Reading a Designed Interface, One Mutant at a Time

Let's begin with the surface that the binder covers. The target is an ACT domain-containing protein from Thermoprotei, and its covered face has three parts. One is a helix, where Gln47, Leu50, Asp51, Ile54, Lys55 and Ile58 mix greasy and charged side chains. Beside it run strands carrying Ile64, Phe65, Ala66, Ala67, Asp68 and Asn69, then Val74, Leu76, Tyr77 and Thr79. Loops supply Val9, Lys10, Pro11, Ile12, Lys36, Met37 and Val44.

Target sequence: MGRDLRGGVKPIETFRIDRSPELEAKNIARELCSKKMVSLLIKVSDQSVLDRVIKALIREGVSIFAADNKEDIVILYLTRRDKKGCSELVSSL

The binder is a 91-residue minibinder. Its first helix lies near target Met37, Phe65 and Tyr77, its second helix meets the target's helix, and its last strand pairs with the target strand around Phe65 and Ala67.

Starting binder, our first reference: GLSAEEIFEKLMELRKRAAREIKRGNYTRVRIAGVDKYVVSLRVEGKKVLVFLKIEPESDYLSSATIRKLVDISIKKNAIVIVAPASFLNQ

Computed backbone of the complex, before any changes:
Amino acid sequence: MGRDLRGGVKPIETFRIDRSPELEAKNIARELCSKKMVSLLIKVSDQSVLDRVIKALIREGVSIFAADNKEDIVILYLTRRDKKGCSELVSSL
Amino acid sequence: GLSAEEIFEKLMELRKRAAREIKRGNYTRVRIAGVDKYVVSLRVEGKKVLVFLKIEPESDYLSSATIRKLVDISIKKNAIVIVAPASFLNQ
Repeated sequence: MGRDLRGGVKPIETFRIDRSPELEAKNIARELCSKKMVSLLIKVSDQSVLDRVIKALIREGVSIFAADNKEDIVILYLTRRDKKGCSELVSSL
Repeated sequence: GLSAEEIFEKLMELRKRAAREIKRGNYTRVRIAGVDKYVVSLRVEGKKVLVFLKIEPESDYLSSATIRKLVDISIKKNAIVIVAPASFLNQ
């Protein structure tokens, strides 16, 4: 069986940090209004970026319930604990 | 590849498995960012998996400091790190 969490995982919804972590966290929180889970791939070259990402996600109500890594990439598995604020996020689309 | 829902379900099953191990006494206690947790080590198809459960549930939320330390553990130990609320002990 080649579909373990490590070898067979291809996240359907993958985000990467190519802009402000704060902006990406808002986008992720919006996506989690309709999705059960998303993953976020972060190239770890600067620990301060990782700190900013984690803080931004928590500020937006995104829960980080699992983490993995491969080479220089951290994979965060993200969900939303509640749908508070989702009607405003969905309507702004 | 696996869908996001399939990955989610597999991660949740690992949390349930860890809760059963805790009830059997198969765990260690650690302190992460000032909070005590049970830790269960599992191995899934050659990958190390560490499941952290809070001992006392004041909240299901984890602080950013706790999450950061768990990510650092994932890198250092080359492991999947999963967090679970203490309510999993009652299943």

The structures here are modelled, and the effects on binding are predictions made by scoring those models, not measurements. Whether any of these designs really binds is unknown. Each mutant is compared with the reference, the best design up to that point.

We start with E45N and S74D. In the reference, binder Glu45 sits in a loop against target Asp4, two like charges close together. Binder Ser74, on the second helix, hydrogen-bonds to target Asn69 through both its backbone and its side chain. The predicted effect is strongly negative, and the reference stays. The model settles on no trustworthy arrangement for this mutant, so there are no new contacts to read. A charge at 74 may suit neutral Asn69 poorly, but E45N could also be responsible.

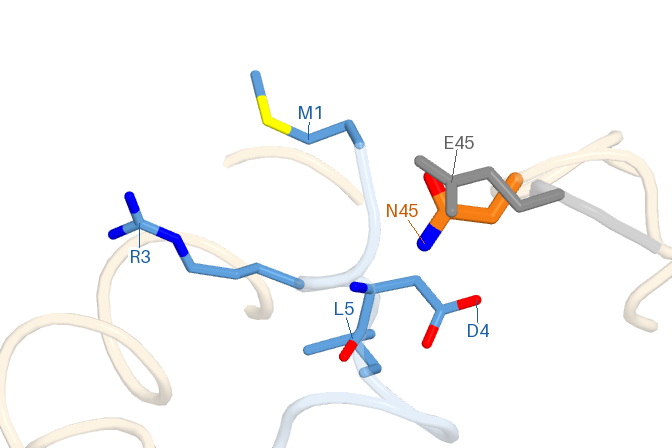
E45N on the binder, laid onto the earlier design's pose, with the old side chain gray, the new one orange and target residues Met1, Arg3, Asp4 and Leu5 blue. In every panel, a dashed line is a polar contact in that particular model; a bond that most other predictions lack is treated as absent in the text.

Next come V81I and I82L, neighbors on the binder's last strand. Val81 pairs backbone to backbone with target Ala67, while Ile82 only grazes Phe65 and Ala66. The model sees no real change, so the reference stays. Ile81 keeps the backbone pairing, and Leu82 still just grazes the same two residues. These are swaps between similar greasy side chains, which probably explains the quiet result.

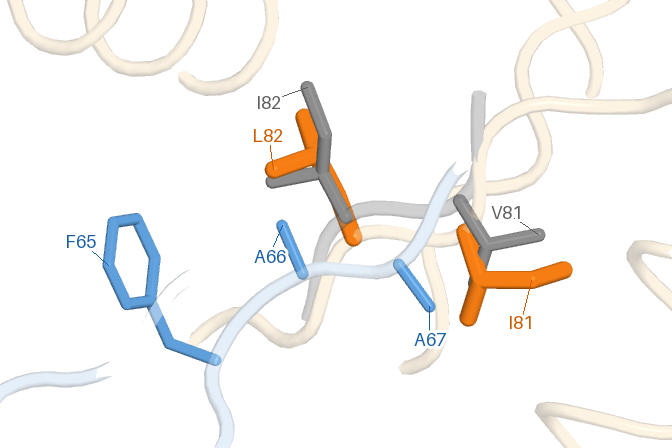
V81I and I82L on the binder, beside target Phe65, Ala66 and Ala67.

The next mutant carries K47W and I80A. Binder Lys47, on a strand, forms a salt bridge with target Asp68 but also sits near Arg6, a like charge. Ile80 rests against Leu5 and Asp68. Predicted binding is about level, and neither mutation is kept. Trp47 finds no steady partner, and Ala80 keeps only Asp68. Elsewhere, binder Ile75 gains Val44 and Ile7 loses Val9. The salt bridge may be worth little overall, given the like charge beside it.

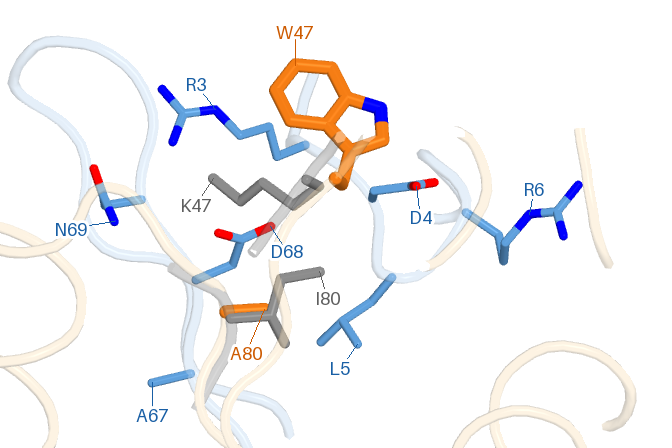
K47W and I80A on the binder, with target Arg3, Asp4, Leu5, Arg6, Ala67, Asp68 and Asn69.

Now F8Y and R68K. Phe8, on the first helix, lies against target Lys36, Met37 and Phe65. Arg68, on the second, is busier: it hydrogen-bonds to Gln47, pairs its charge with Asp51, and rests on Leu50 and Ile54. By the model, this mutant is neither more nor less likely to bind, and the reference stands. Tyr8 keeps its partners and adds Thr79. Lys68 is still positive but touches only Leu50. A gain at one site may be offsetting a loss at the other, though this mutant can't separate them.

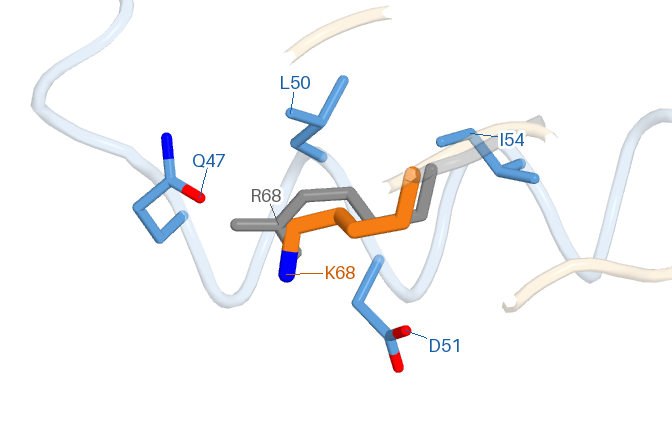
R68K on the binder, facing target Gln47, Leu50, Asp51 and Ile54.

Three mutations arrive together here: I7V, F8L and A79L. Ile7 touches target Val9, Met37 and Tyr77; Phe8 has the contacts we just met; Ala79, in a loop, merely brushes Ala67, Asp68 and Asn69. There is a predicted loss, and the reference is unchanged. Val7 now meets Ile12 and Met37 but not Tyr77, Leu8 drops Lys36, and Leu79 still only brushes its neighbors. Smaller side chains at 7 and 8 probably fill the site less well, but the three effects are not separated.

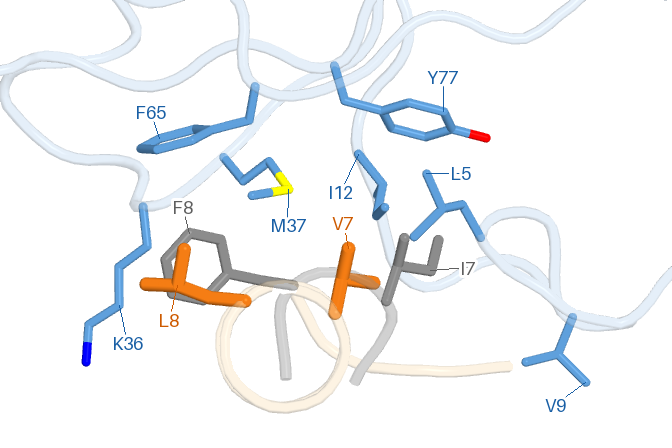
I7V and F8L on the binder, near target Leu5, Val9, Ile12, Lys36, Met37, Phe65 and Tyr77.

What about going larger at position 7? This mutant has I7W, replacing the isoleucine that touches Val9, Met37 and Tyr77, along with S74N, replacing the serine that hydrogen-bonds to Asn69. The model calls it less likely to bind, and it is set aside. Trp7 trades Val9 for Ile12. Asn74 keeps its backbone bond to Asn69 and gains a side-chain bond to the backbone of Ala67, while Arg68 loses its bond to the backbone of Gln47. These contacts don't clearly explain the loss.

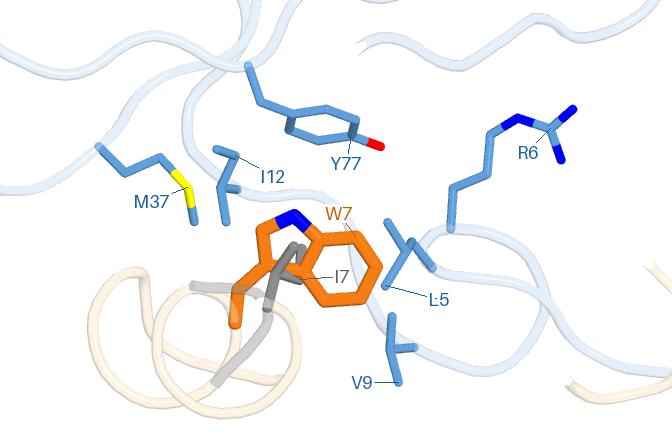
I7W on the binder, among target Leu5, Arg6, Val9, Ile12, Met37 and Tyr77.

G1H and I75G follow. Gly1, at the binder's start, hardly meets target Gly8. Ile75, on the second helix, rests against Asn69 and Val74. The predicted effect is strongly negative, so the reference holds. His1 has no steady contact, Gly75 only grazes Asn69, and the whole binder shifts on the target. Glycine has no side chain to replace the greasy contact with Val74, which is the likelier cause, though G1H is not ruled out.

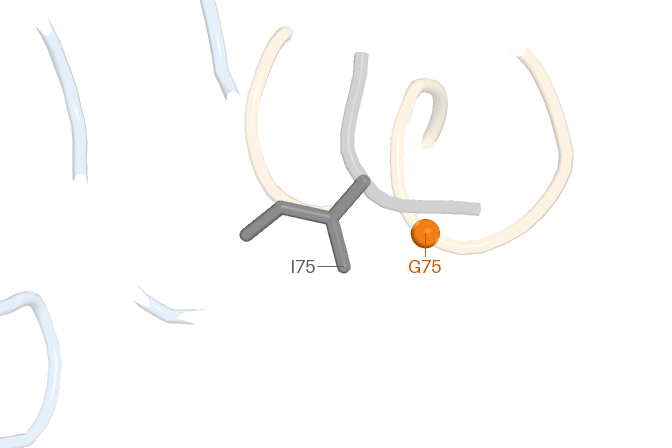
I75G on the binder, with the old binder laid onto the new pose and no target residue close enough to be drawn.

We return to two charged positions with K47A and R68Q. Lys47 has its salt bridge to target Asp68, and Arg68 its bonds to Gln47 and Asp51. The model predicts no meaningful difference, and neither mutation is carried forward. Ala47 barely meets Arg6. Gln68 keeps a hydrogen bond to Asp51 but gives up the rest. Binder Ser64 picks up its own bond to Asp51, and Tyr61 now reaches Ile58, so new polar and greasy contacts may partly compensate.

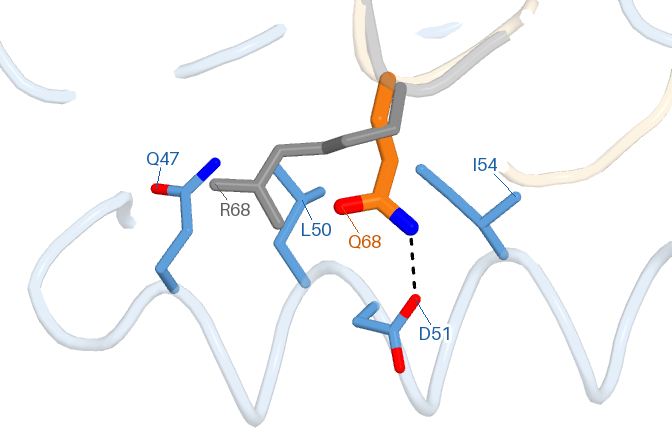
R68Q on the binder, facing target Gln47, Leu50, Asp51 and Ile54.

In the next mutant, E45M removes the glutamate near target Asp4, and V71A trims a second-helix valine that rests on Val74. It is far less likely to bind, by the model, and the reference remains. Met45 finds no steady contact, and Ala71 just skims Ala67 and Val74. The smaller side chain probably leaves the greasy patch near Val74 poorly covered, but E45M travels with it, so the blame is shared.

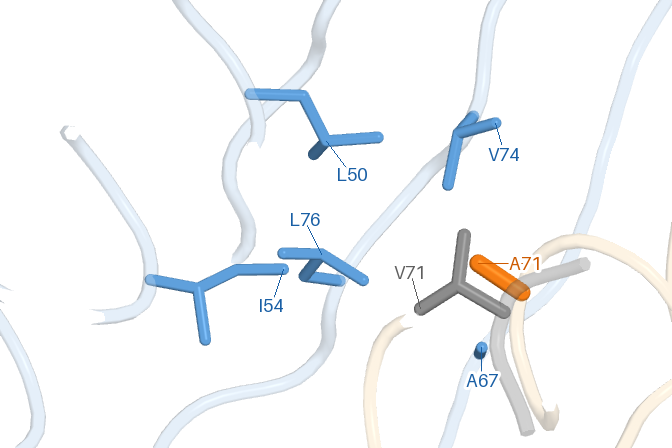
V71A on the binder, near target Leu50, Ile54, Ala67, Val74 and Leu76.

Two prolines come next, D60P and V83P. Asp60, in a loop, forms a salt bridge with target Arg81. Val83, on the last strand, pairs backbone to backbone with Phe65 and also rests against it. A large predicted loss follows, and the mutant is dropped. No reliable arrangement emerges. Proline lacks the backbone hydrogen that strand pairing commonly uses, so V83P is a plausible culprit, but losing the charge at 60 may contribute.

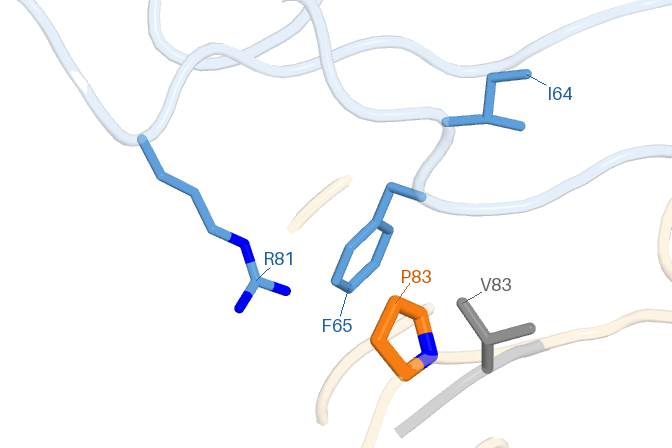
V83P on the binder, beside target Ile64, Phe65 and Arg81.

Now we add bulk: A4L, I7L and I80Y. Ala4 only grazes target Ile12 and Met37, Ile7 touches Val9, Met37 and Tyr77, and Ile80 rests on Leu5 and Asp68. The predicted effect is negative, and the reference stays. Yet the contacts look richer: Leu4 reaches Met37, Val38 and Tyr77, and Tyr80 adds Ala66 and Tyr77. Leu7 does lose Val9, and Leu11 loses Tyr77. More contact does not mean better predicted binding here, and the contacts don't say why.

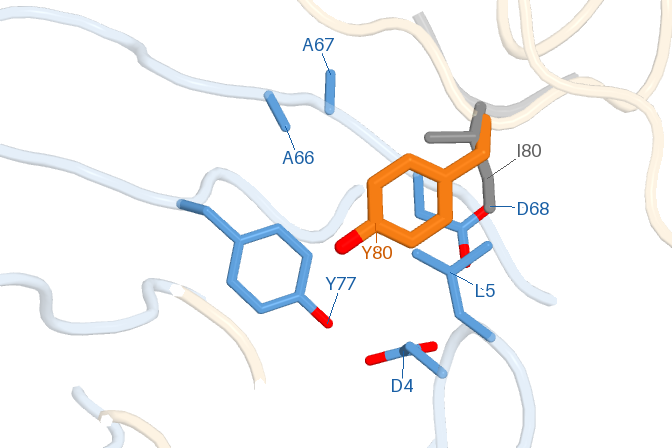
I80Y on the binder, with target Asp4, Leu5, Ala66, Ala67, Asp68 and Tyr77.

I67V and K77E both sit on the second helix. Ile67 rests on target Ile54 and Ile64, while Lys77 has no steady partner. Predicted binding hardly moves, so we keep the reference. Val67 holds both isoleucines, and Glu77 touches nothing, just like the lysine before it. Preserving the greasy contact likely accounts for the calm.

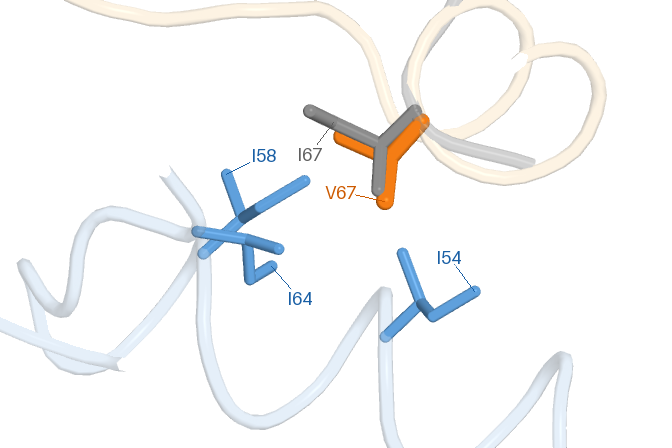
I67V on the binder, against target Ile54, Ile58 and Ile64.

The same position returns with I67L, now joined by I80L. Ile67 touches Ile54 and Ile64, and Ile80 touches Leu5 and Asp68. This time there is a predicted gain, and both mutations carry forward into a new reference. Leu67 keeps its two isoleucines and adds Ile58, while Leu80 keeps only Asp68. Ser74 also gains a side-chain bond to the backbone of Ala67. The extra greasy contact at 67 is a likely contributor, though I80L is not excluded.

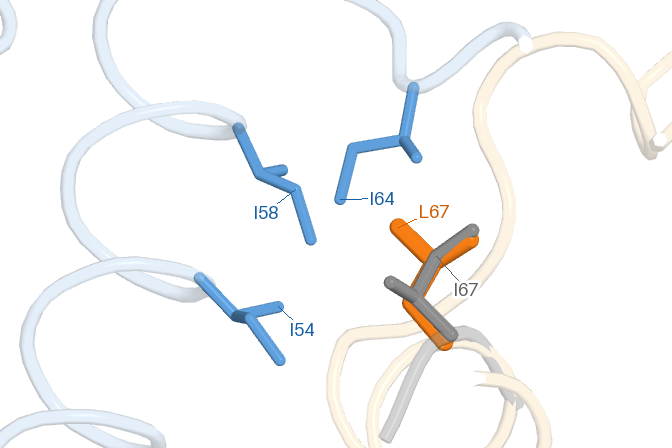
I67L on the binder, against target Ile54, Ile58 and Ile64.

On that new reference we try L11Y and S74K. Leu11 sits in the first helix amid target Met37, Phe65, Ala66 and Tyr77. Ser74 bonds to Asn69 and to the backbone of Ala67. The model predicts a severe loss, and the reference is kept. Again there is no dependable arrangement to inspect. Tyrosine is bulkier and more polar than leucine, and lysine brings a charge where a small neutral side chain sat; either could be at fault.

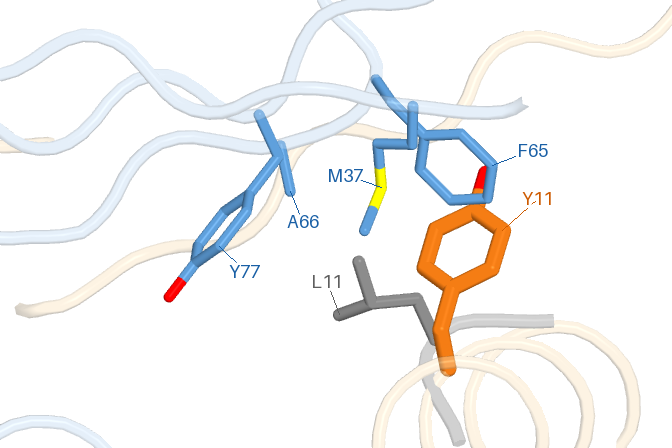
L11Y on the binder, laid onto the earlier design's pose, with target Met37, Phe65, Ala66 and Tyr77.

R15Y and D60W are next. Arg15, on the first helix, lies against target Phe65, and Asp60 now just brushes Arg81. The outcome is flat, by the model, and the reference does not change. Tyr15 has no steady contact, and Trp60 brushes Arg81 much as the aspartate does. Neither site appears to contribute much in these models, unless two opposing effects cancel.

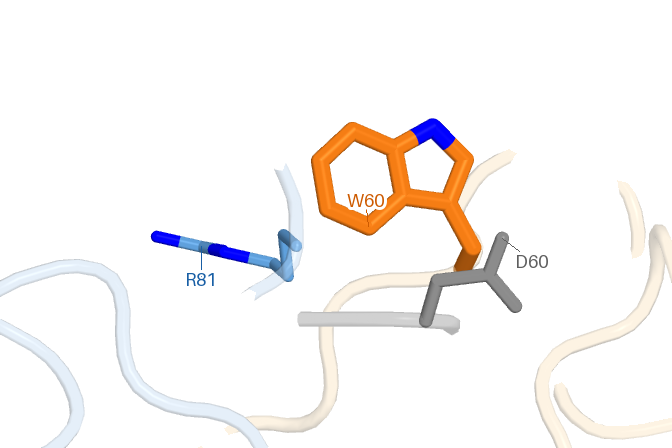
D60W on the binder, next to target Arg81.

Now a pair of charge reversals, R15E and K47E. Arg15 rests on Phe65, and Lys47 forms its salt bridge with target Asp68. This mutant is less likely to bind, by the model, so the reference survives. Neither glutamate holds a steady contact, and Leu11 loses Tyr77. Placing a negative charge near Asp68 probably hurts, but R15E may share the cost.

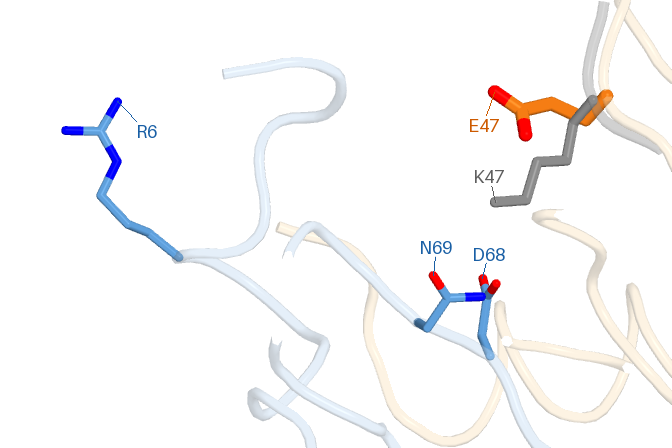
K47E on the binder, near target Arg6, Asp68 and Asn69.

F8Y comes back, this time with M12E. Phe8 touches Met37 and Phe65 in the current reference, and Met12, also on the first helix, rests on Phe65. The predicted effect is positive, and both mutations are carried forward. Tyr8 meets Lys36, Met37, Phe65 and Thr79, whereas Glu12 barely reaches Phe65. Tyrosine keeps the aromatic ring and adds a polar group, which may suit this mixed patch. Still, the pair isn't separated, and F8Y brought no clear change alongside R68K.

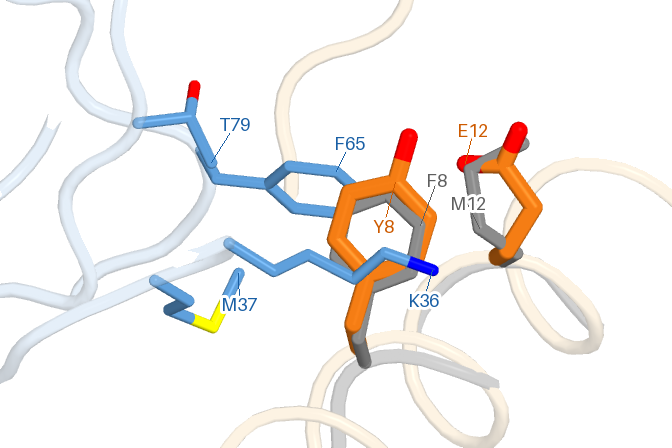
F8Y and M12E on the binder, with target Lys36, Met37, Phe65 and Thr79.

Finally, I7T, K37F and L53I. Ile7 touches Ile12, Met37 and Tyr77, while Lys37 and Leu53, both on strands, have no steady target contact. The model gives a predicted gain, and all three mutations enter the reference. Thr7 keeps the same three partners; Phe37 and Ile53 still touch nothing on the target. Ser74 swaps its earlier bonds to Asn69 for a side-chain bond to that residue's backbone. The contacts don't explain the improvement, and no single mutation can claim it.

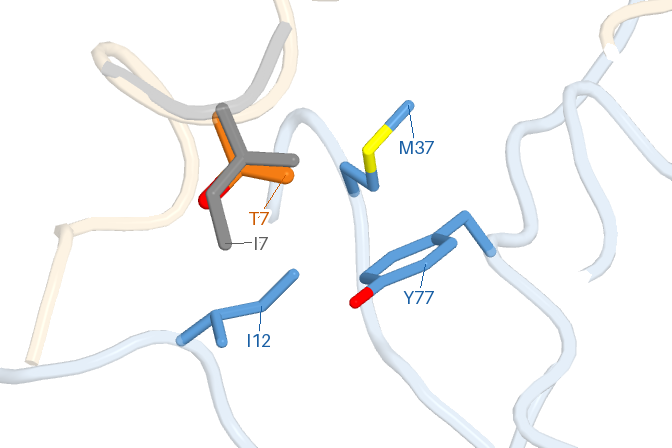
I7T on the binder, among target Ile12, Met37 and Tyr77.

That was the last mutant, so this reference is the best design overall. It combines I7T, F8Y, M12E, K37F, L53I, I67L and I80L, and its predicted binding is far better than the starting binder's.

Final binder: GLSAEETYEKLEELRKRAAREIKRGNYTRVRIAGVDFYVVSLRVEGKKVLVFIKIEPESDYLSSATLRKLVDISIKKNALVIVAPASFLNQ

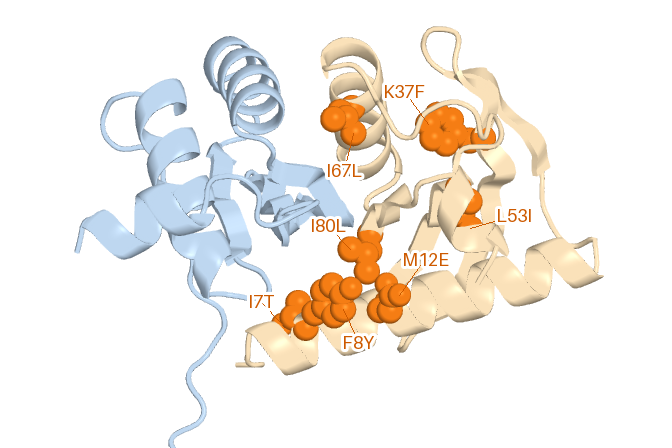
The whole final complex, with the target pale blue, the binder pale orange and the side chains that differ from the start shown as orange spheres.

So what does this target want from a binder, as far as the predictions go? On the second helix, they favor greasy side chains at 67, 71 and 75, facing Ile54, Ile58, Ile64 and Val74. Leucine at 67 appears in a gain, valine there is neutral, and cutting 71 to alanine or 75 to glycine accompanies large losses. Position 74 favors small, neutral serine: aspartate, asparagine and lysine all appear in losing mutants, each with a companion mutation.

On the first helix, leucine at 11 and an aromatic at 8 look sensible against Met37 and Phe65, with tyrosine at 8 neutral once and part of a gain once. Position 7 accepts threonine in a winning combination, while valine, tryptophan and leucine occur only in losing ones. On the last strand, the pairing at 81 and 83 with Ala67 and Phe65 is worth protecting, so avoid proline at 83.

Charge deserves a lighter touch. Arg68 makes many contacts, yet lysine or glutamine there costs nothing clear in combination. Lys47 can apparently become alanine or tryptophan, but glutamate near Asp68 is best avoided. And extra bulk is no guarantee: the mutant with leucine at 4 and tyrosine at 80 gains contacts and is still predicted to bind less well.